The Impact N-terminal domain-containing protein from Bacteria candidate phyla posed a problem of mixed chemistry. Its site ran across a helix and the neighbouring loops, with hydrophobic side chains lying among lysines, glutamines and small hydroxyl groups. A binder had to cover the greasy parts without stripping water from polar groups that it could not pair.

The target sequence was: MEKLTYTTVDTPFQFEIPKIKGSRFITSVFPIDSKDHVPEYLSQIQKQYFGATHHCYAWRAGVRIQEDLFGGWNIVALAEKVNDDGEPSNTAGKPILNVLKGDQIFGILAVVTRYFGGTLLGVGGLIQAYTLAIKSTLTQAPLLQKEITKKLMIHYRYEEVSRVQHLFAKYQAIPYYEEYGDSITQGVEVNYSFFQNLTKDLTSGRIDYEEVL

The starting design, a minibinder of 68 residues, was: MDELYWILDPEGDLVAFIIGMEDGMVTFTDIADDRAVELPFEEVRRDVRARGYRLIRVYKGANYFAAQ

A model of the two together, with the target as the first chain:
């Protein structure tokens, strides 16, 4: 059973493609957990690239698991937004979002800054230019996989340490909390795909646990 | 991630691109025409060479200007 992950960026990244009909296209991507920092990033881009004609964008924030009718899983964004910033409707933000969705990238703000070069591209040419700008940038960007995990708090006795540590190794559970008193309380984070198997083995071993929401 | 190629004219401007390769076939897009066509990769390579254009594969960390 494979780990459940999603693709994202961990650091801001910028990339400029070669000109298209004299226009420059500079793409900036930023990691986001929510929409809260989007205005700050947009302000930074507007200052960094003053004089640009457009700062078009799309973002996808948050992830959740959506089970399908056949027992499979889909990863979906909690929220998405597009903006064409003065380009014709749906010629910039939507193409950017479509690339993010097609490549299944989450937790990201993508801004494509255009300096107009004097030659018009038409609606179709704009769609392709914004598509290429973000696609090229994502090929260059430091993309990484983040695990989708669940947290458990586990309560066990000192004589159970070896058994519990074996289960953590088996399911690659990562500790995030440890408390040693009359017994042991340990918080672990485990991949969503392994959660039920870990809890089944804990129950079979009569080891107390609770899910941390 | 699909393979991505830039097609540059002799002035260094982007005019087309390729996304994906499966069994020697690629999706070729002329930027100005808003039309994607499936073509054999070797056909695209020959046309690019014949026109004096450049076909550049986009890699993470590649130096696109090292050959000047």
């Amino acid at each position: 059973m494979e780990k459940l992950t999603y693709t994202t960026v961990d650091t801001p990244f910028q990339f400029e493609i070669p000109k298209i009909k004299g226009s420059r296209f500079i793409t900036s991507v930023f990691p986001i957990d929510s929409k809260d920092h989007v205005p700050e990033y947009l302000s930074q881009i507007q200052k960094q690239y003053f004089g640009a004609t457009h700062h078009c964008y799309a973002w996808r924030a948050g992830v959740r698991i959506q089970e399908d009718l056949f027992g499979g899983w889909n990863i979906v964004a909690l929220a998405e937004k597009v903006n064409d910033d003065g380009e014709p409707s749906n010629t910039a933000g939507k193409p950017i979002l479509n690339v993010l969705k097609g490549d299944q990238i989450f937790g990201i703000l993508a801004v494509v800054t255009r300096y107009f070069g004097g030659t018009l591209l038409g609606v179709g040419g704009l769609i392709q230019a914004y598509t290429l700008a973000i696609k090229s940038t994502l090929t260059q960007a430091p993309l990484l996989q983040k695990e989708i995990t669940k947290k458990l708090m586990i309560h066990y006795r000192y004589e159970e340490v070896s058994r519990v540590q074996h289960l953590f190794a088996k399911y690659q559970a990562i500790p995030y909390y440890e408390e040693y008193g009359d017994s042991i309380t340990q918080g672990v984070e485990v991949n969503y795909s392994f959660f039920q198997n870990l809890t089944k083995d804990l129950t079979s071993g009569r080891i107390d646990y609770e899910e941390v929401l | 991630m699909d393979e991505l190629y830039w097609i540059l004219d002799p002035e260094g401007d982007l005019v087309a691109f390729i996304i994906g390769m499966e069994d020697g076939m690629v999706t070729f897009t002329d930027i100005a025409d808003d039309r994607a066509v499936e073509l054999p990769f070797e056909e695209v390579r020959r046309d690019v060479r014949a026109r004096g254009y450049r076909l550049i594969r986009v890699y993470k960390g590649a130096n696109y200007f090292a050959a000047q």

Every structure and every effect on binding described here came from computational prediction, and none was measured. A script made each mutant from the best design up to that point, which I call the template. Swaps are always in the binder, and a residue written like I20 is the target's unless I say otherwise.

The first mutant combined I to V at position 31, G to D at position 52 and K to P at position 60, all in loops. The isoleucine had rested on I20 and the lysine on Q140, while the glycine had no lasting contact. Against this target, the variant was predicted to be a worse binder than the template. Valine still reached I20, but proline only grazed T139 and Q140. Less buried surface may have been the cause, though the three swaps could not be separated.

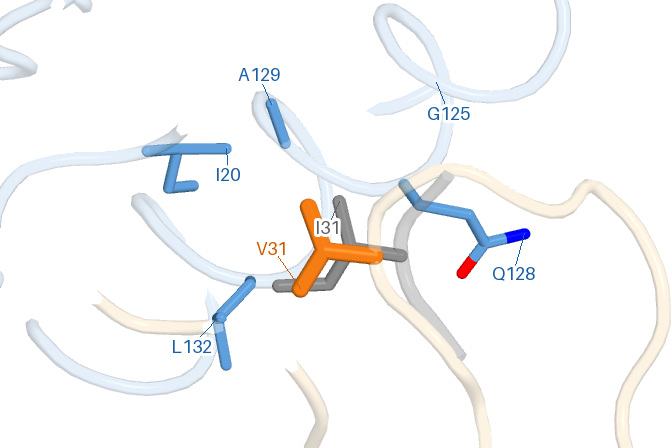
I to V at position 31, with the old side chain gray, the new one orange, and target residues including I20, Q128 and L132 blue. Dashes in these pictures mark polar contacts in a single prediction; the discussion ignores those that don't recur across predictions.

Next came V to L at position 58, a loop residue that had leaned on T139 in the target helix. In a word, the prediction was better, and this became the template. Leucine lay against S136, about a helical turn away, and the binder's K60 gained a hydrogen bond to the backbone of A141. The longer side chain probably let the loop settle more comfortably along the helix.

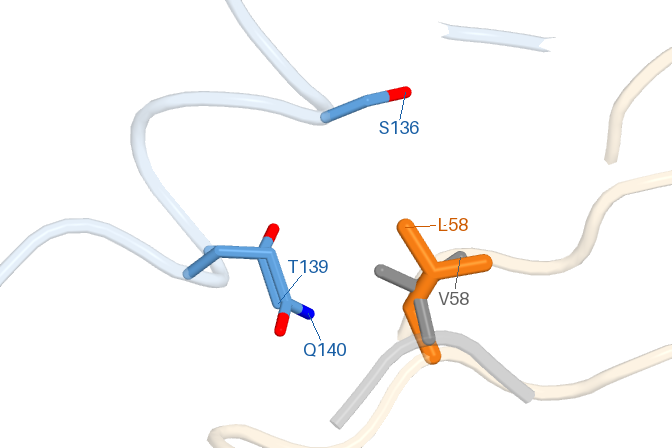
V to L at position 58, beside target residues S136, T139 and Q140.

W to Q at position 6 changed a residue in the first strand that had covered F15, I17, P18 and S136 and hydrogen-bonded to that serine. By the calculation, this was likely a large setback. The binder could no longer be placed on the target with confidence. Glutamine can donate a hydrogen bond too, but presumably could not replace the broad, flat surface of an indole.

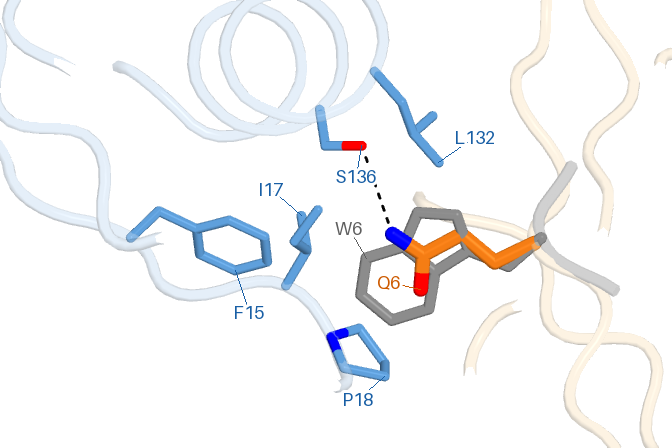
W to Q at position 6, with target residues F15, I17, P18 and S136.

I to T at position 31 was paired with L to Q at position 58, replacing side chains that had touched I20 and S136, respectively. Carrying these swaps, the binder was expected to bind far worse than the template. Threonine stayed on I20, whereas glutamine left S136 and merely brushed T139 and Q140. Both brought polar groups that are costly to dehydrate, and neither found a hydrogen bond to the target, which may explain the loss.

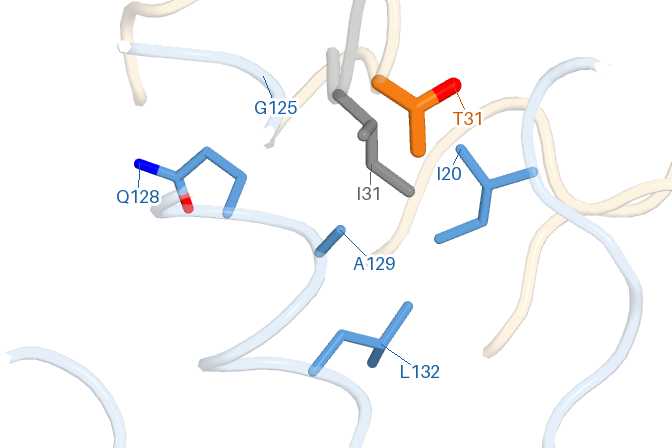
I to T at position 31, near target residues I20, A129 and L132.

Another mutant joined W to F at position 6 with A to D at position 62. The tryptophan had spanned the patch from F15 to S136, and the loop alanine had hardly reached Q140. This variant was modelled as a far worse binder than the template. Phenylalanine contacted I17, P18, L132 and S136 but gave up F15 and the hydrogen bond. The binder's L58 picked up F15 and Q140, while its L4 lost K135 and its L14 lost I17. I suspected the smaller ring, although the aspartate, still marginal at Q140, could have contributed.

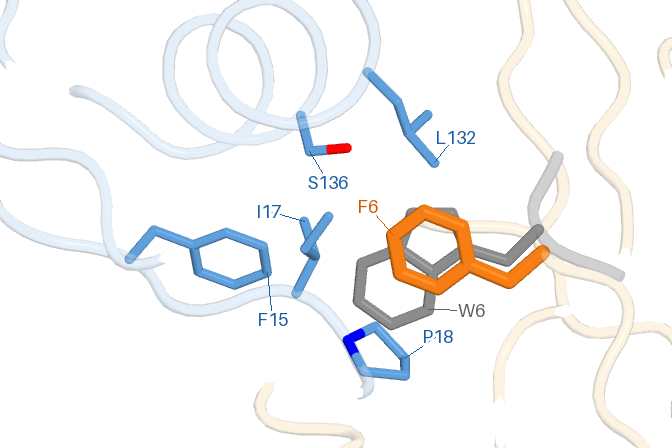
W to F at position 6, among target residues F15, I17, P18, L132 and S136.

Three strands changed together with L to V at position 8, F to L at position 17 and D to S at position 34. The leucine had touched P18 and the phenylalanine L132, while the aspartate had sat against G124 and hydrogen-bonded to Q128. Summed up briefly, the predicted result was much worse. No reliable binding arrangement emerged. Every swap shrank a side chain, so the sheet may have lost too much support at once.

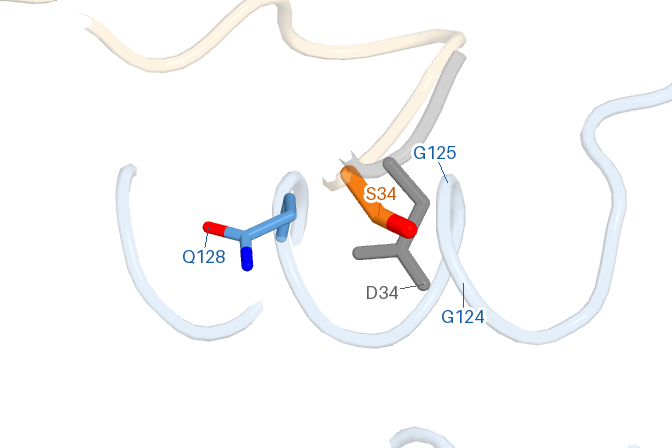
D to S at position 34, beside target residues G124, G125 and Q128.

At the chain ends came M to F at position 1, Y to E at position 64 and F to W at position 65. The methionine had met L138, the tyrosine had skimmed Q140, and the phenylalanine had lain on F15. For predicted binding this was likely a wash, and the template stayed. Both new rings settled on L143, glutamate just reached it, and the bond from the binder's K60 to A141 disappeared. The termini seemed able to trade one peripheral contact for another.

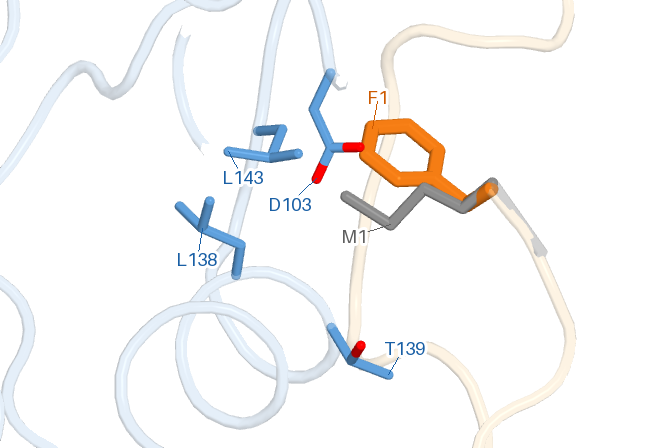
M to F at position 1, with target residues D103, L138, T139 and L143.

W to F at position 6 returned alongside F to Y at position 17 and A to D at position 32. The tryptophan had bridged F15, I17, P18 and S136, the phenylalanine had covered L132, and the alanine had grazed K21. With these swaps, the binder was computed to bind far worse than the template. Tyrosine kept L132 and added a hydrogen bond to Q128, and aspartate formed a salt bridge with K21. Yet position 6 again lost F15 and its bond to S136, with the same shifts elsewhere as before. The new polar pairs apparently could not make up for the indole.

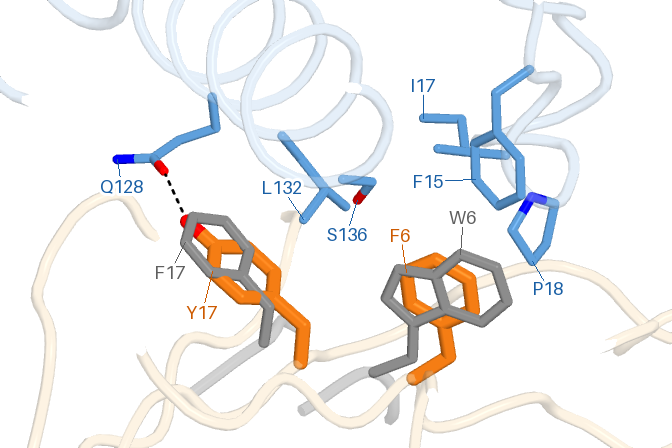
W to F at position 6 and F to Y at position 17, with target residues including F15, Q128, L132 and S136.

The next mutant carried D to R at position 13, D to H at position 34 and A to T at position 62. Positions 13 and 62 had only brushed K19 and Q140, respectively, while position 34 had engaged G124 and Q128. Toward the target, it was a far worse binder than the template in the prediction, which gave no trustworthy placement. Losing the aspartate's bond to Q128, or negative charge near the target's lysines, might have mattered, but there were no contacts to judge by.

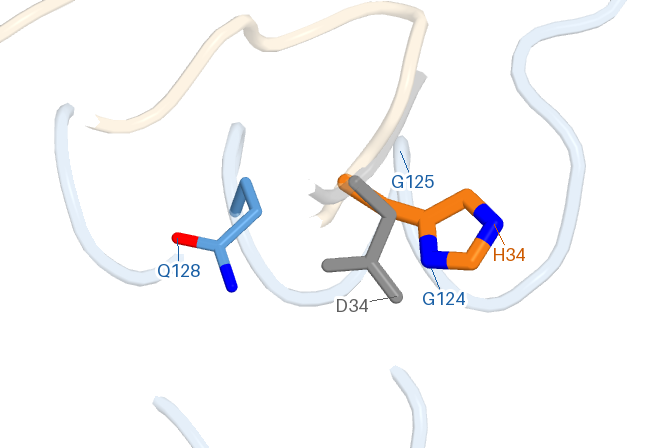
D to H at position 34, near target residues G124, G125 and Q128.

W to L at position 6 and F to V at position 17 exchanged the rings over the P18 patch and L132 for aliphatic side chains. My short verdict on the computed binding would be far worse. The binder again lacked a well-defined position on the target. Both replacements were greasy, so hydrophobicity alone seemed insufficient without the size and shape of at least one of the rings.

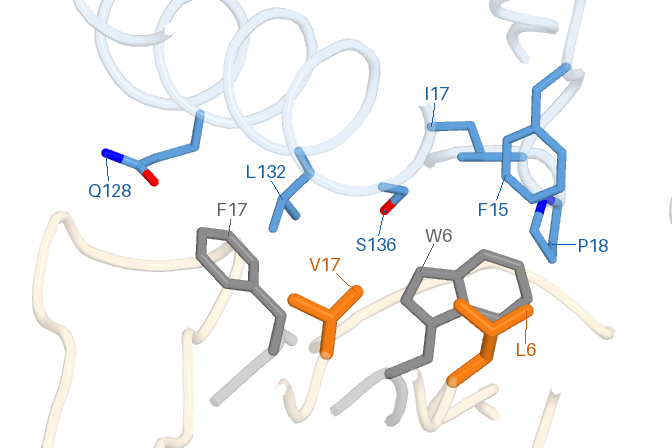
W to L at position 6 and F to V at position 17, with target residues including I17, P18, L132 and S136.

L to F at position 14 was made alone. This loop leucine had nestled among I17, P18, I20 and L132, with its backbone hydrogen-bonded to that of K19. The modelling made it likely a major setback. Phenylalanine preserved all those contacts, but the binder's W6 lost I17. I inferred that the ring crowded a space already well filled and disturbed the neighbouring tryptophan.

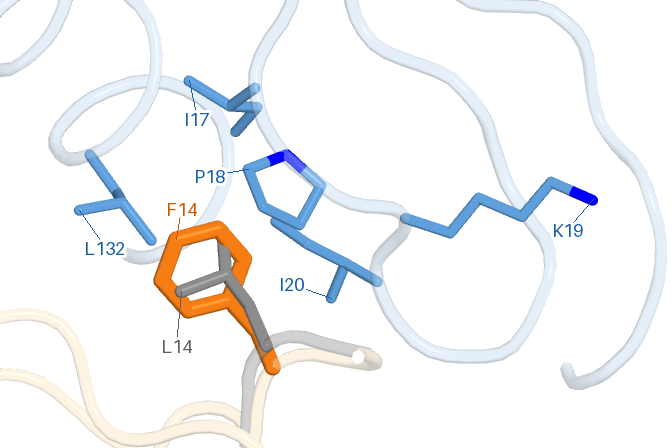
L to F at position 14, among target residues I17, P18, K19, I20 and L132.

I to E at position 19 came with I to F at position 31. In the template, the former, on the second strand, had no stable partner, and the latter touched only I20. Carrying both, the binder was predicted to bind better, and it became the new template. Glutamate made a salt bridge with K135, while phenylalanine spread over I20, Q128, A129 and L132 and bonded to K21 through its backbone. The binder's W6 gained L132, though its K60 and G61 lost hydrogen bonds to A141 and Q140. Charge pairing and fuller packing between loop and helix were both plausible reasons, and neither was tested alone.

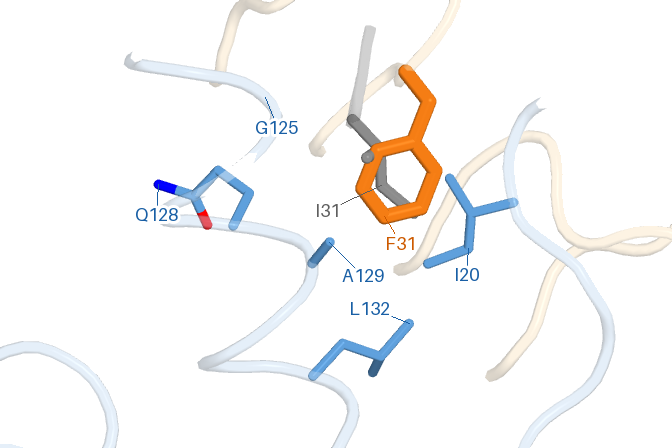
I to F at position 31, with target residues I20, Q128, A129 and L132.

On that template came M to L at position 1 and L to E at position 58. The methionine now had no persistent contact, and the leucine lay on S136. For this target, the variant was expected to be a worse binder than the template. The new leucine reached D103 and L138, and glutamate remained against S136, but the binder's W6 lost its packing there. A carboxylate was probably a poor fit for this spot, in line with the earlier glutamine mutant.

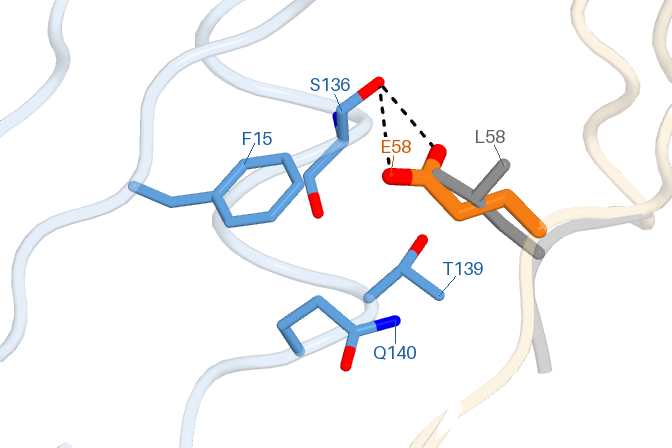
L to E at position 58, beside target residues F15, S136, T139 and Q140.

L to P at position 4 was combined with A to L at position 62. The first-strand leucine had lain along L132, K135 and S136, and the alanine at the fringe of Q140. In one word, the predicted outcome was worse. Proline retained only L132, and the added leucine still scarcely met Q140. Proline has less reach and lacks a backbone NH, so it may have compromised both the packing and the strand.

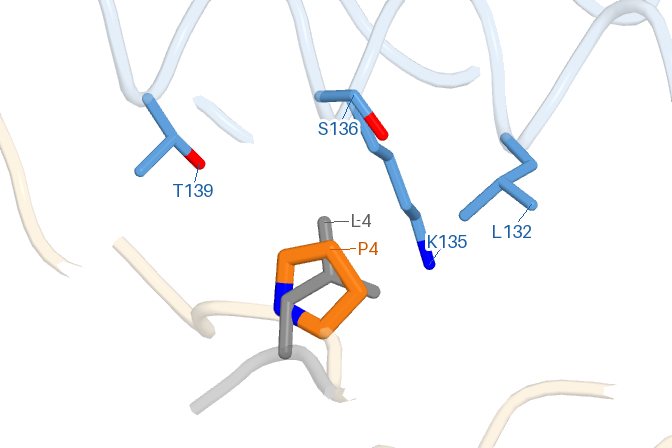
L to P at position 4, with target residues L132, K135, S136 and T139.

D to Y at position 13 replaced a loop aspartate that had made only glancing contact with K19. This was likely a setback for modelled binding. Tyrosine lay against K19, K21 and G22, so the contacts alone did not explain the result. An acid near two lysines may have offered an attraction that the extra surface could not replace.

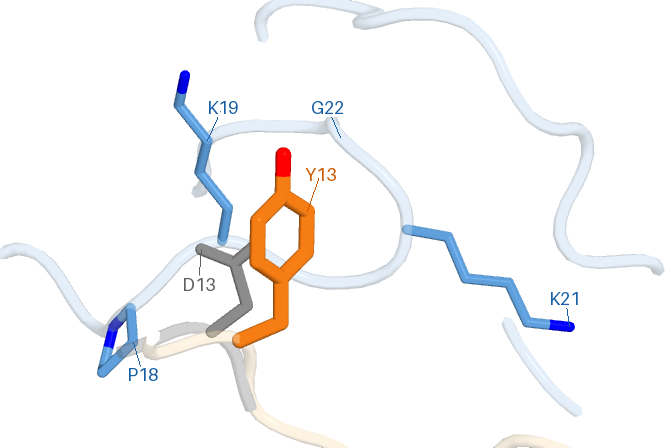
D to Y at position 13, near target residues P18, K19, K21 and G22.

Then came L to M at position 4, Y to F at position 59 and G to N at position 61. The leucine had contacted L132, K135 and S136, while the tyrosine and glycine had used their backbones to bond to Q140 and T139, respectively. So altered, the binder was computed to bind worse than the template. All those interactions survived, and asparagine added a bond to the Q140 backbone and contact with Q140 and A141. Nothing there accounted for the decline, though methionine's flexibility or the loss of glycine's backbone freedom might have.

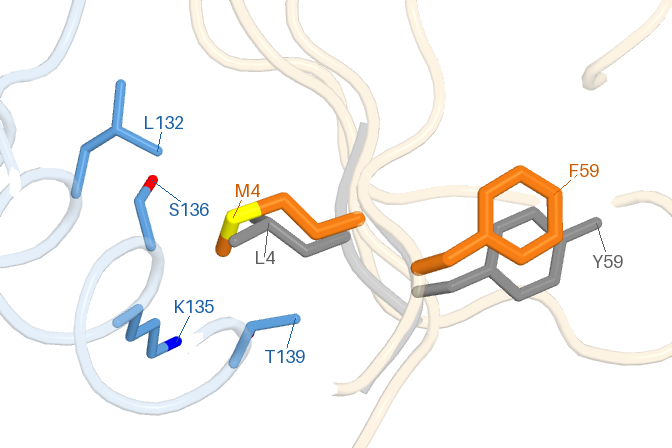
L to M at position 4 and Y to F at position 59, with target residues L132, K135, S136 and T139.

Another mutant brought together L to I at position 14, A to T at position 36 and K to P at position 60. The leucine had sat among I17, P18, I20 and L132, the fourth-strand alanine had no regular partner, and the lysine had skimmed T139. The variant was predicted to be a better binder of the target and took over as template. Isoleucine kept the same neighbours and the backbone bond to K19, while threonine just reached Q128 and proline T139. The binder's D13 gained contact with K19, and its D34 left G124. A snugger fit at position 14 or a stiffer loop could have helped, but the same proline had appeared in a losing mutant, and no swap could be credited alone.

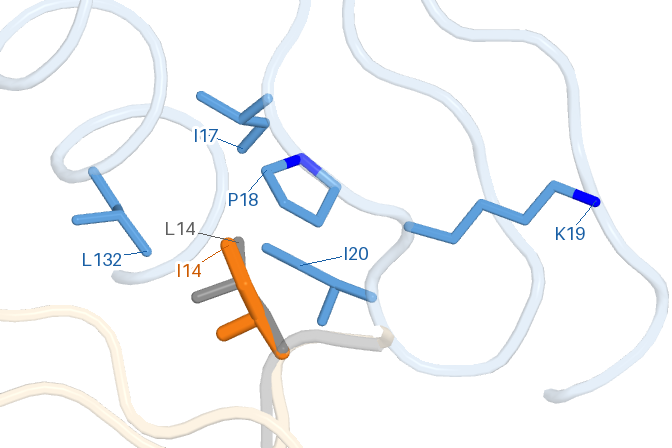
L to I at position 14, among target residues I17, P18, K19, I20 and L132.

F to N at position 31 and A to N at position 32 altered adjacent loop residues. The ring had covered I20, Q128, A129 and L132, and the alanine had lightly met K21. Put briefly, predicted binding was far worse. Position 32 gained a hydrogen bond to K21, but position 31 kept only faint contacts and lost its backbone bond. The binder's W6 and F17 lost packing on S136 and Q128, respectively, although its D34 regained G124. A small amide probably left the hydrophobic patch poorly covered.

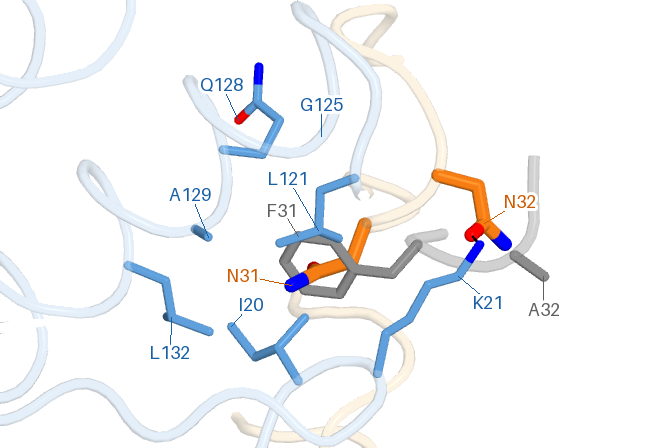
F to N at position 31 and A to N at position 32, with target residues including I20, K21, A129 and L132.

The best design therefore carried L to I at position 14, I to E at position 19, I to F at position 31, A to T at position 36, V to L at position 58 and K to P at position 60. It was predicted to bind far better than the start, with a confidently modelled interface.

Its sequence was: MDELYWILDPEGDIVAFIEGMEDGMVTFTDFADDRTVELPFEEVRRDVRARGYRLIRLYPGANYFAAQ

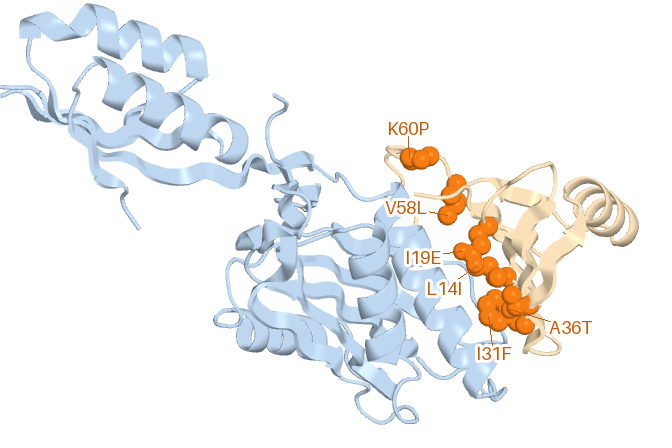
The whole final complex, with the target pale blue, the binder pale orange and the side chains that differ from the start as orange spheres.

The predictions favored a closely fitted hydrophobic core over the target's I17, P18, I20 and L132. On the binder, that meant tryptophan at position 6 for its breadth and its bond to S136, a branched aliphatic residue at position 14 with its backbone paired to K19, and phenylalanines at positions 17 and 31. Leucines at positions 4 and 58 lined the helix, and another at position 8 covered P18. Around the rim, the favored design placed glutamate at position 19 opposite K135 and kept aspartates at positions 13 and 34. The evidence was cleanest at positions 6, 13, 14 and 58, where swaps were made singly.

The predictions argued against replacing the tryptophan, putting a ring at position 13 or 14, and, less directly, shrinking the other core residues, placing polar groups at position 31 or 58, or introducing proline into the first strand. Extra hydrogen bonds and salt bridges at the edge did not rescue predicted binding once the core packing had been weakened.